Designing a nanobody against a Streptomyces acyl carrier protein

The target, an acyl carrier protein from Streptomyces: MYEKVKSLLTDVFKVPEDQITPESTLEMLGLDSLAAVEFALALEKDFGVEVSDDEVVELERLDKIVDLVESRVRAA

The starting binder, a nanobody of 116 residues: QVQLQESGGGLVQAGGSLRLSCVASGRISSDDLTIWFRQAPGKERKFVAAIMGDYTKYNESVKGRFTISRDNAKNTVHLQMNSLKPEDTAVYYCHSGPYLGGESYWGKGTQVTVSS

Predicted complex (target, then binder):
């Protein structure tokens, strides 16, 4: 799942691949409030689980966001 | 170039209702993602609601009170705001464009003021 989320960031949000690590924050990747909403929507649509921009912003780190998405996919 | 214009803001007493409109001057597809944001003085811009095709999504703070809708015939997205509270006071902006790509546009905003 991490690799799919990384691909979303590189392909859709145009984040340079070399900036993306599991410890990266949305702020470090240059994502503003609009991008956070779009990212949460993309996660929701791509993985079929509900994800809010508030949750994405609060978790901050990419690895924690991926963990949230994985846990919700398993519970579905 | 597409221009977005919000309208329908104003002063209303708590418990009241307002209906905001976001009208595009250019071509808007029903597949475009339209998002309402709001920004209160001294606060960061916050997500309110989004619509894309038949899909809608709301910030938890407005669920059950606000309804986003699209009038395809008029290239207009509406935000029906019911049971308004003073904390809903903000400038409301619409943003619209293709989902995850292409050019997107911001409106200039419309003021909503909810008095206690």
């Amino acid at each position: 799942m991490y690799e799919k989320v990384k691909s979303l960031l590189t392909d859709v949000f145009k984040v340079p691949e070399d900036q993306i690590t599991p410890e990266s924050t949305l702020e470090m990747l240059g994502l503003d409030s609009l991008a956070a909403v779009e990212f949460a929507l993309a996660l929701e649509k791509d993985f079929g689980v509900e994800v809010s921009d508030d949750e994405v912003v609060e978790l901050e780190r990419l690895d924690k966001i991926v963990d949230l998405v994985e846990s919700r996919v398993r519970a579905a | 170039q597409v221009q977005l214009q919000e309208s329908g803001g104003g002063l209303v007493q708590a418990g009241g209702s307002l209906r905001l409109s976001c009208v595009a001057s250019g071509r808007i597809s029903s597949d475009d993602l339209t998002i309402w944001f709001r920004q209160a003085p001294g606060k960061e811009r916050k997500f309110v609601a989004a619509i894309m095709g038949d899909y809608t999504k709301y910030n938890e703070s407005v669920k059950g009170r606000f309804t986003i809708s699209r009038d395809n015939a008029k290239n207009t997205v509406h935000l029906q705001m019911n049971s308004l509270k003073p904390e809903d006071t903000a400038v409301y902006y619409c943003h619209s464009g293709p989902y995850l790509g292409g050019e997107s546009y911001w409106g200039k905003g419309t003021q909503v003021t909810v008095s206690s």

The site is mostly helical. It offers a hydrophobic patch, target Leu34, Val37, Ala40 and Leu41, among the acidic residues Glu38, Glu44, Asp53 and Asp54. From the binder's CDR2 loop, Tyr55 and Lys57 meet target Leu41 and Glu44, while binder Phe37, His95 and Trp106 gather around target Leu34.

Residues are numbered sequentially along each chain, not by an antibody scheme. Every structure and every verdict here comes from computation, not measurement. Each mutant is built on the best design so far, the incumbent, and compared with it. All changes are in the binder.

1. What happens if we change tyrosine 55 to arginine, asparagine 59 to glutamate and leucine 100 to tyrosine? Result: predicted affinity falls sharply. In the incumbent, these residues hydrogen-bond to target Glu44, hydrogen-bond to target Asp54, and lie against target Val12, Phe13 and Glu38, respectively. The mutant cannot be placed reliably on the target, and no single change can be blamed.

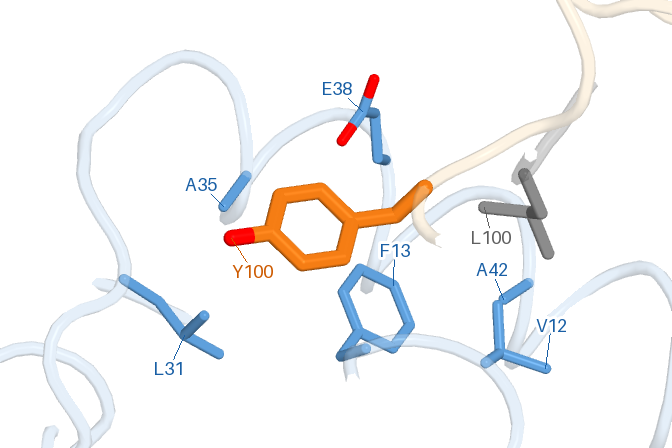
Leucine 100 to tyrosine, with the old side chain gray, the new one orange, and target residues including Val12, Phe13 and Glu38 blue. Dashes in these pictures mark polar contacts in a single prediction; only those that persist from model to model count as bonds in the text.

2. What about leucine 33 to aspartate, lysine 57 to tyrosine and tyrosine 99 to leucine? Result: a large predicted loss. Binder Leu33 and Lys57 originally touch target Leu41, Lys57 forms a salt bridge with target Glu44, and Tyr99 leans on target Lys45. With no dependable model of the new complex, we cannot say what replaces these contacts.

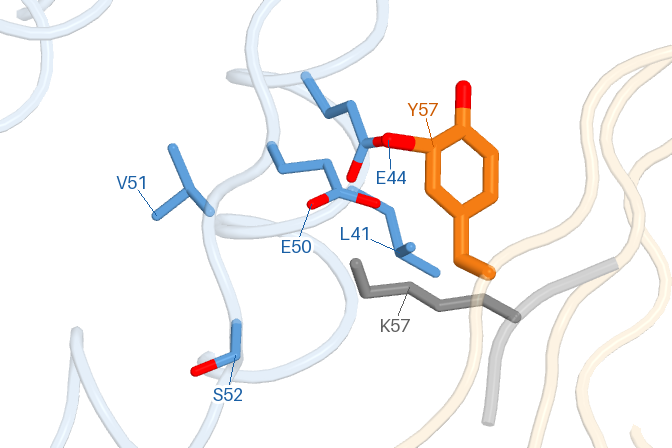
Lysine 57 to tyrosine, near target Leu41, Glu44 and Val51.

3. How does the binder fare with tyrosine 55 to arginine, lysine 57 to glutamine and tyrosine 99 to isoleucine? Result: it is predicted to bind far worse. Both polar partners of target Glu44 are replaced at once, along with a ring against target Lys45, but the new arrangement is too uncertain to reveal a cause.

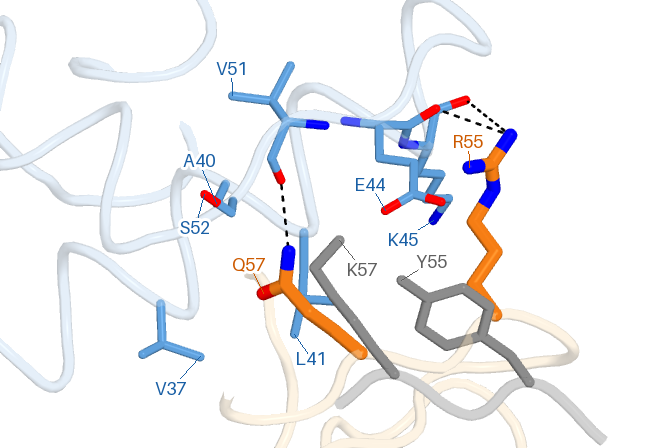
Lysine 57 to glutamine and tyrosine 55 to arginine, with target Leu41, Glu44 and Lys45.

4. What does leucine 33 to tyrosine do on its own? Result: predicted affinity falls steeply. This CDR1 residue leaves target Leu41 to touch and hydrogen-bond with Glu38. The binder shifts, gaining contacts elsewhere with target Leu41 and Ala42 but losing others with Val12, Asp53 and Asp54. The larger side chain may win its hydrogen bond at the expense of the overall fit.

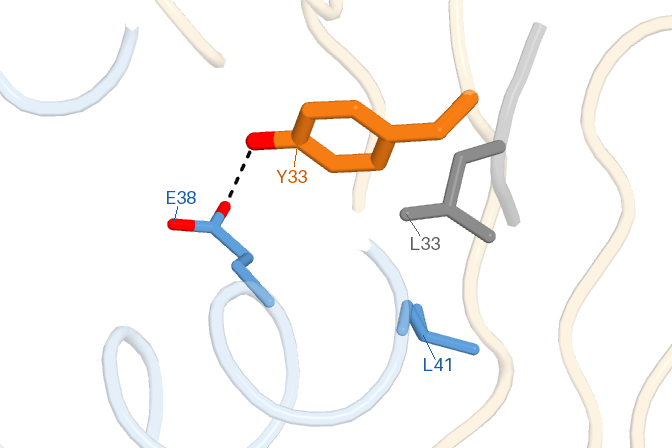
Leucine 33 to tyrosine, beside target Glu38 and Leu41.

5. What if we remove a hydroxyl, changing tyrosine 55 to phenylalanine? Result: a predicted loss, so the starting design remains the incumbent. The ring rests on target Leu41 and Glu44 but cannot hydrogen-bond. Binder Asn59 also loses its bond to target Asp54, and binder Leu100 slips off target Phe13 and Glu38, so the cost may lie partly away from the change.

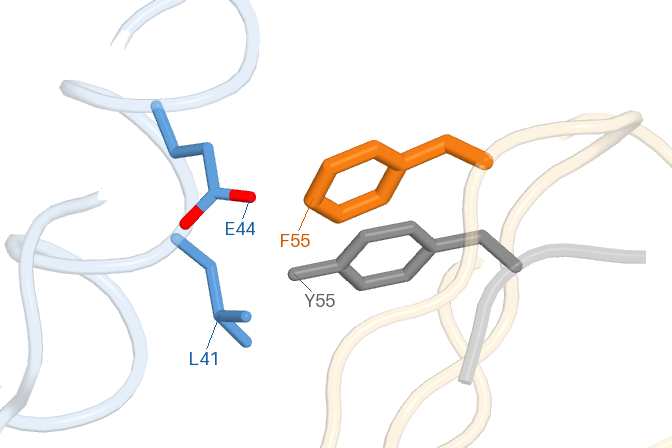
Tyrosine 55 to phenylalanine, beside target Leu41 and Glu44.

6. What follows from isoleucine 35 to methionine, lysine 57 to phenylalanine and tyrosine 99 to glycine? Result: predicted affinity rises, and this mutant becomes the incumbent. Position 57 gives up its salt bridge to target Glu44 and its hydrogen bond to the Val51 backbone, and the new ring spreads across target Ala40, Leu41, Glu44, Val51 and Ser52. Binder Met35 reaches target Leu34 and Glu38, where isoleucine only grazes the surface, while Gly99 lets go of target Lys45. Binder Tyr55 picks up that lysine, and Asn59 adds a bond to target Asp53. Broader packing plausibly outweighs the lost contacts, although this mutant cannot apportion the credit.

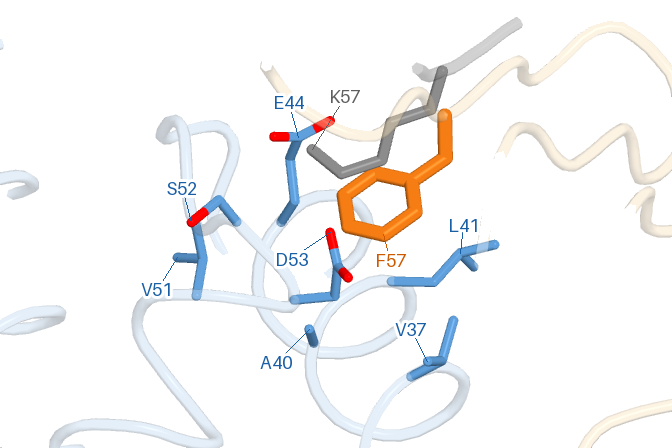
Lysine 57 to phenylalanine, among target Ala40, Leu41, Glu44, Val51 and Ser52.

7. How does tyrosine 55 to lysine fare next to a target glutamate? Result: the mutant is predicted to bind much worse. Tyrosine covers target Leu41, Glu44 and Lys45, whereas lysine finds no lasting partner. Binder Phe57 also loses target Ala40, Val51 and Ser52, suggesting that one ring helps seat the other.

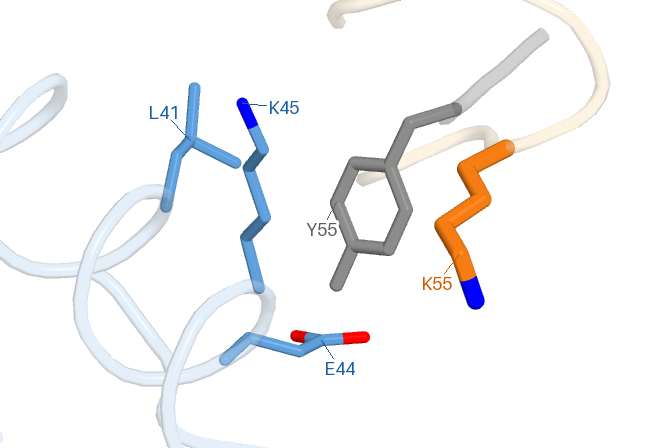
Tyrosine 55 to lysine, with target Leu41, Glu44 and Lys45.

8. What does tyrosine 55 to phenylalanine do in this incumbent? Result: a predicted gain, and the change is carried forward. The hydrogen bond to target Glu44 goes, but the ring keeps its hold on Leu41, Glu44 and Lys45. Unlike in mutant 5, no contacts are lost elsewhere, which may be why the same change has the opposite effect.

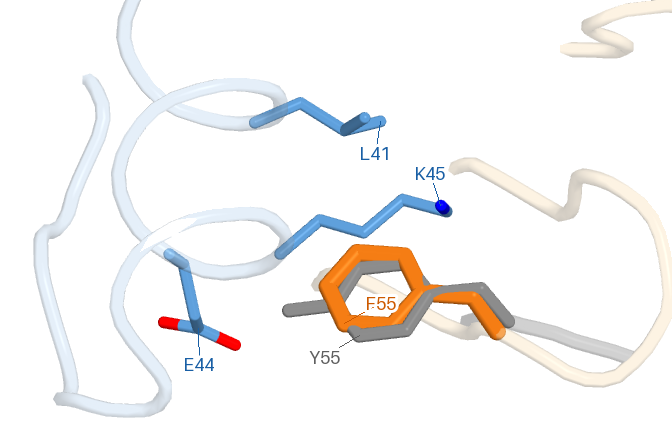
Tyrosine 55 to phenylalanine, with target Leu41, Glu44 and Lys45.

9. And tyrosine 58 to tryptophan? Result: predicted affinity falls. Either residue merely brushes target Asp53, so the contacts do not explain the difference.

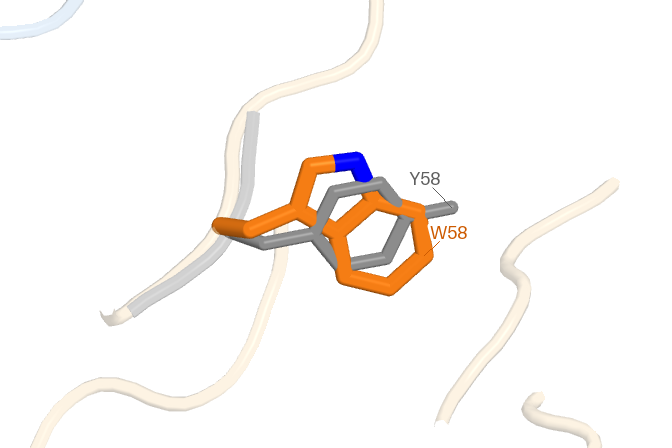
Tyrosine 58 to tryptophan, with no target residue near enough to draw.

10. What comes of combining methionine 35 to tyrosine, phenylalanine 57 to tryptophan and tyrosine 58 to tryptophan? Result: the predicted loss is large. Binder Met35 already sits against target Leu34, and Phe57 against the patch around target Leu41. Three bigger side chains may crowd the interface, but there is no trustworthy structure to check.

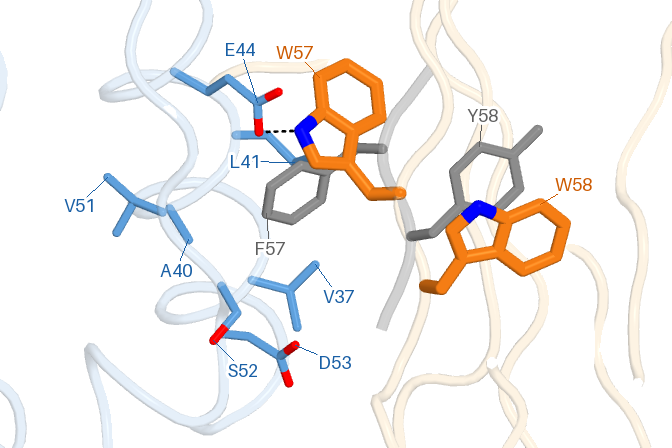
Phenylalanine 57 and tyrosine 58 each changed to tryptophan, near target Leu41, Glu44 and Asp53.

11. What happens with phenylalanine 55 to valine? Result: predicted affinity falls a long way. The ring spans target Leu41, Glu44 and Lys45, while valine scarcely reaches Leu41. Hydrophobic character without sufficient reach seems to do little here.

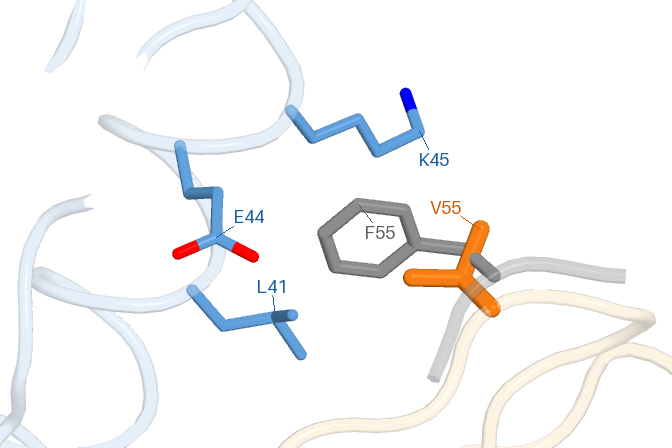
Phenylalanine 55 to valine, near target Leu41, Glu44 and Lys45.

12. How about phenylalanine 55 to threonine, tyrosine 58 to asparagine and glycine 99 to arginine? Result: this mutant is predicted to bind far worse. None of the new residues keeps in touch with the target. Losing the ring at 55 is a plausible cause, given mutant 11, but the other changes may contribute.

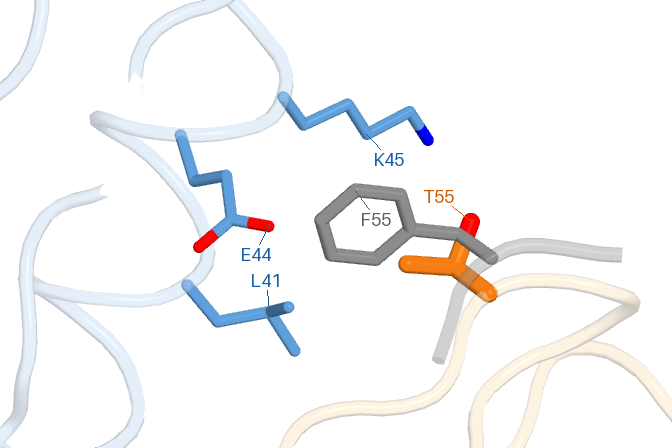
Phenylalanine 55 to threonine, near target Leu41, Glu44 and Lys45.

13. What should we expect from phenylalanine 57 to threonine? Result: a large predicted loss. Threonine touches target Leu41 and hydrogen-bonds to Glu44, but abandons Ala40, Val51 and Ser52. Binder Asn59 also loses its bonds to target Asp53 and Asp54. A small polar group apparently cannot replace the ring's broad coverage.

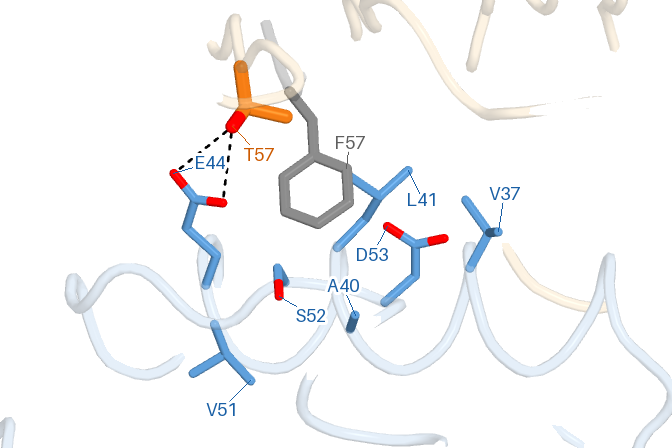
Phenylalanine 57 to threonine, among target Ala40, Leu41, Glu44 and Val51.

14. What if we keep the shape and alter the charge, with asparagine 59 to aspartate? Result: predicted affinity falls sharply. The neutral amide hydrogen-bonds to target Asp53 and Asp54. Aspartate still touches Asp53, but it loses those bonds and brings a negative charge close to both acids, so repulsion is likely.

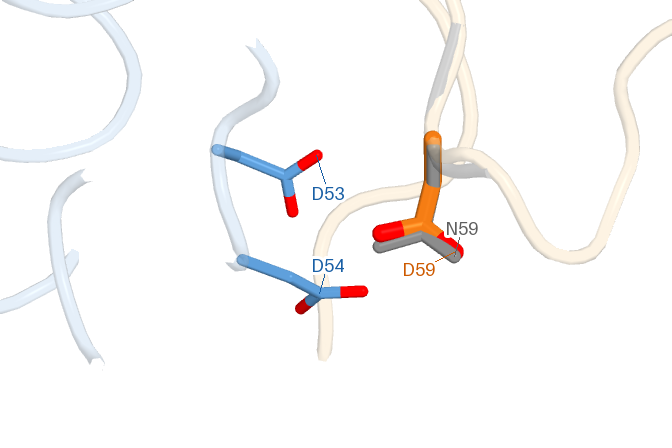
Asparagine 59 to aspartate, beside target Asp53 and Asp54.

15. What happens on changing phenylalanine 57 back to lysine? Result: the mutant is predicted to bind much worse. The salt bridge to target Glu44 and the bond to the Val51 backbone return, but packing narrows to Leu41 and Glu44. Binder Phe55 loses target Lys45, and Asn59 its bond to target Asp53. This isolates one change from mutant 6: in the present background, the ring appears to be worth more than the charge pair.

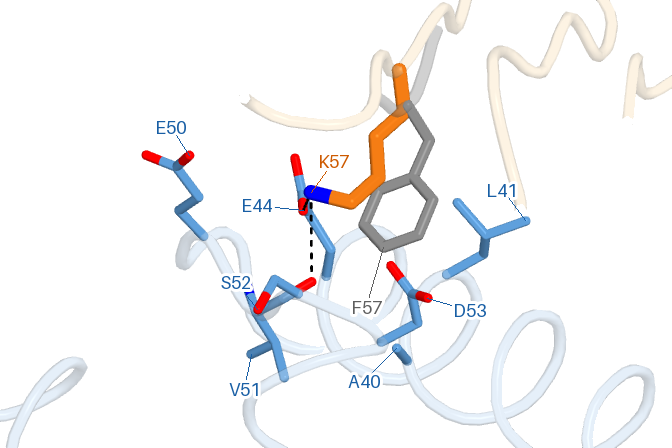
Phenylalanine 57 to lysine, among target Leu41, Glu44, Val51 and Ser52.

16. What does histidine 95 to phenylalanine do in CDR3? Result: a predicted loss. Both rings lie against target Leu34, and binder Leu100 even gains contact with target Leu41. The contacts offer no clear reason.

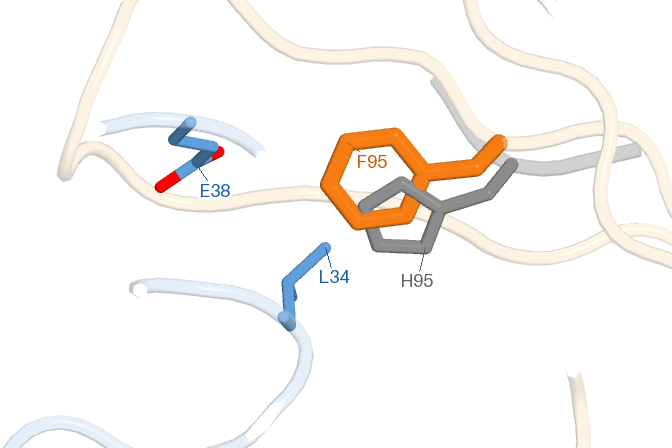
Histidine 95 to phenylalanine, beside target Leu34 and Glu38.

17. How do phenylalanine 55 to tyrosine, phenylalanine 57 to isoleucine and asparagine 59 to aspartate act together? Result: predicted affinity falls steeply. Both rings on target Leu41 are altered, as is the amide facing target Asp53 and Asp54. No reliable complex emerges, though mutant 14 suggests that the aspartate alone could be enough.

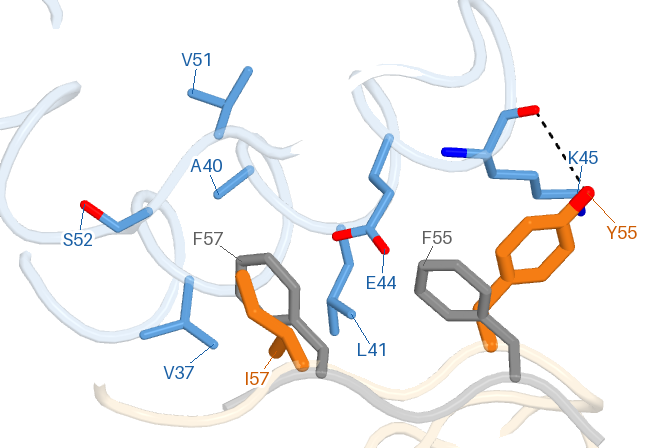
Phenylalanine 57 to isoleucine and phenylalanine 55 to tyrosine, with target Leu41, Glu44 and Lys45.

The best design overall is mutant 8, predicted to bind far better than the start, with a confidently modelled interface. It carries isoleucine 35 to methionine, tyrosine 55 to phenylalanine, lysine 57 to phenylalanine and tyrosine 99 to glycine.

Its sequence: QVQLQESGGGLVQAGGSLRLSCVASGRISSDDLTMWFRQAPGKERKFVAAIMGDFTFYNESVKGRFTISRDNAKNTVHLQMNSLKPEDTAVYYCHSGPGLGGESYWGKGTQVTVSS

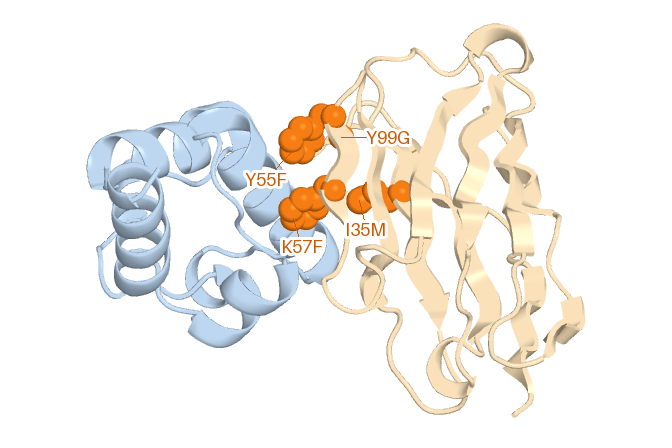
The final complex, with the target pale blue, the binder pale orange and the side chains that differ from the start as orange spheres.

So what does this target want from a binder? The predictions favor two phenyl rings in CDR2: Phe57 across target Ala40, Leu41, Glu44, Val51 and Ser52, and Phe55 along target Leu41, Glu44 and Lys45. Phenylalanine outranks tyrosine at 55 only once the changes of mutant 6 are present. At 59, they favor a neutral amide that can hydrogen-bond to target Asp53 and Asp54. Around this core, binder Met35, Phe37 and His95 cover target Leu34, Phe47 meets target Val37 and Asp53, Leu100 rests on target Val12, Phe13 and Glu38, and Lys63 pairs with target Glu50.

The predictions disfavor lysine or small side chains at 55 and 57, an acid at 59, and the bulkier replacements tried at 33, 58 and 95. Although the site is acidic, they reward broad packing around target Leu41 and Glu44 over an opposing charge there.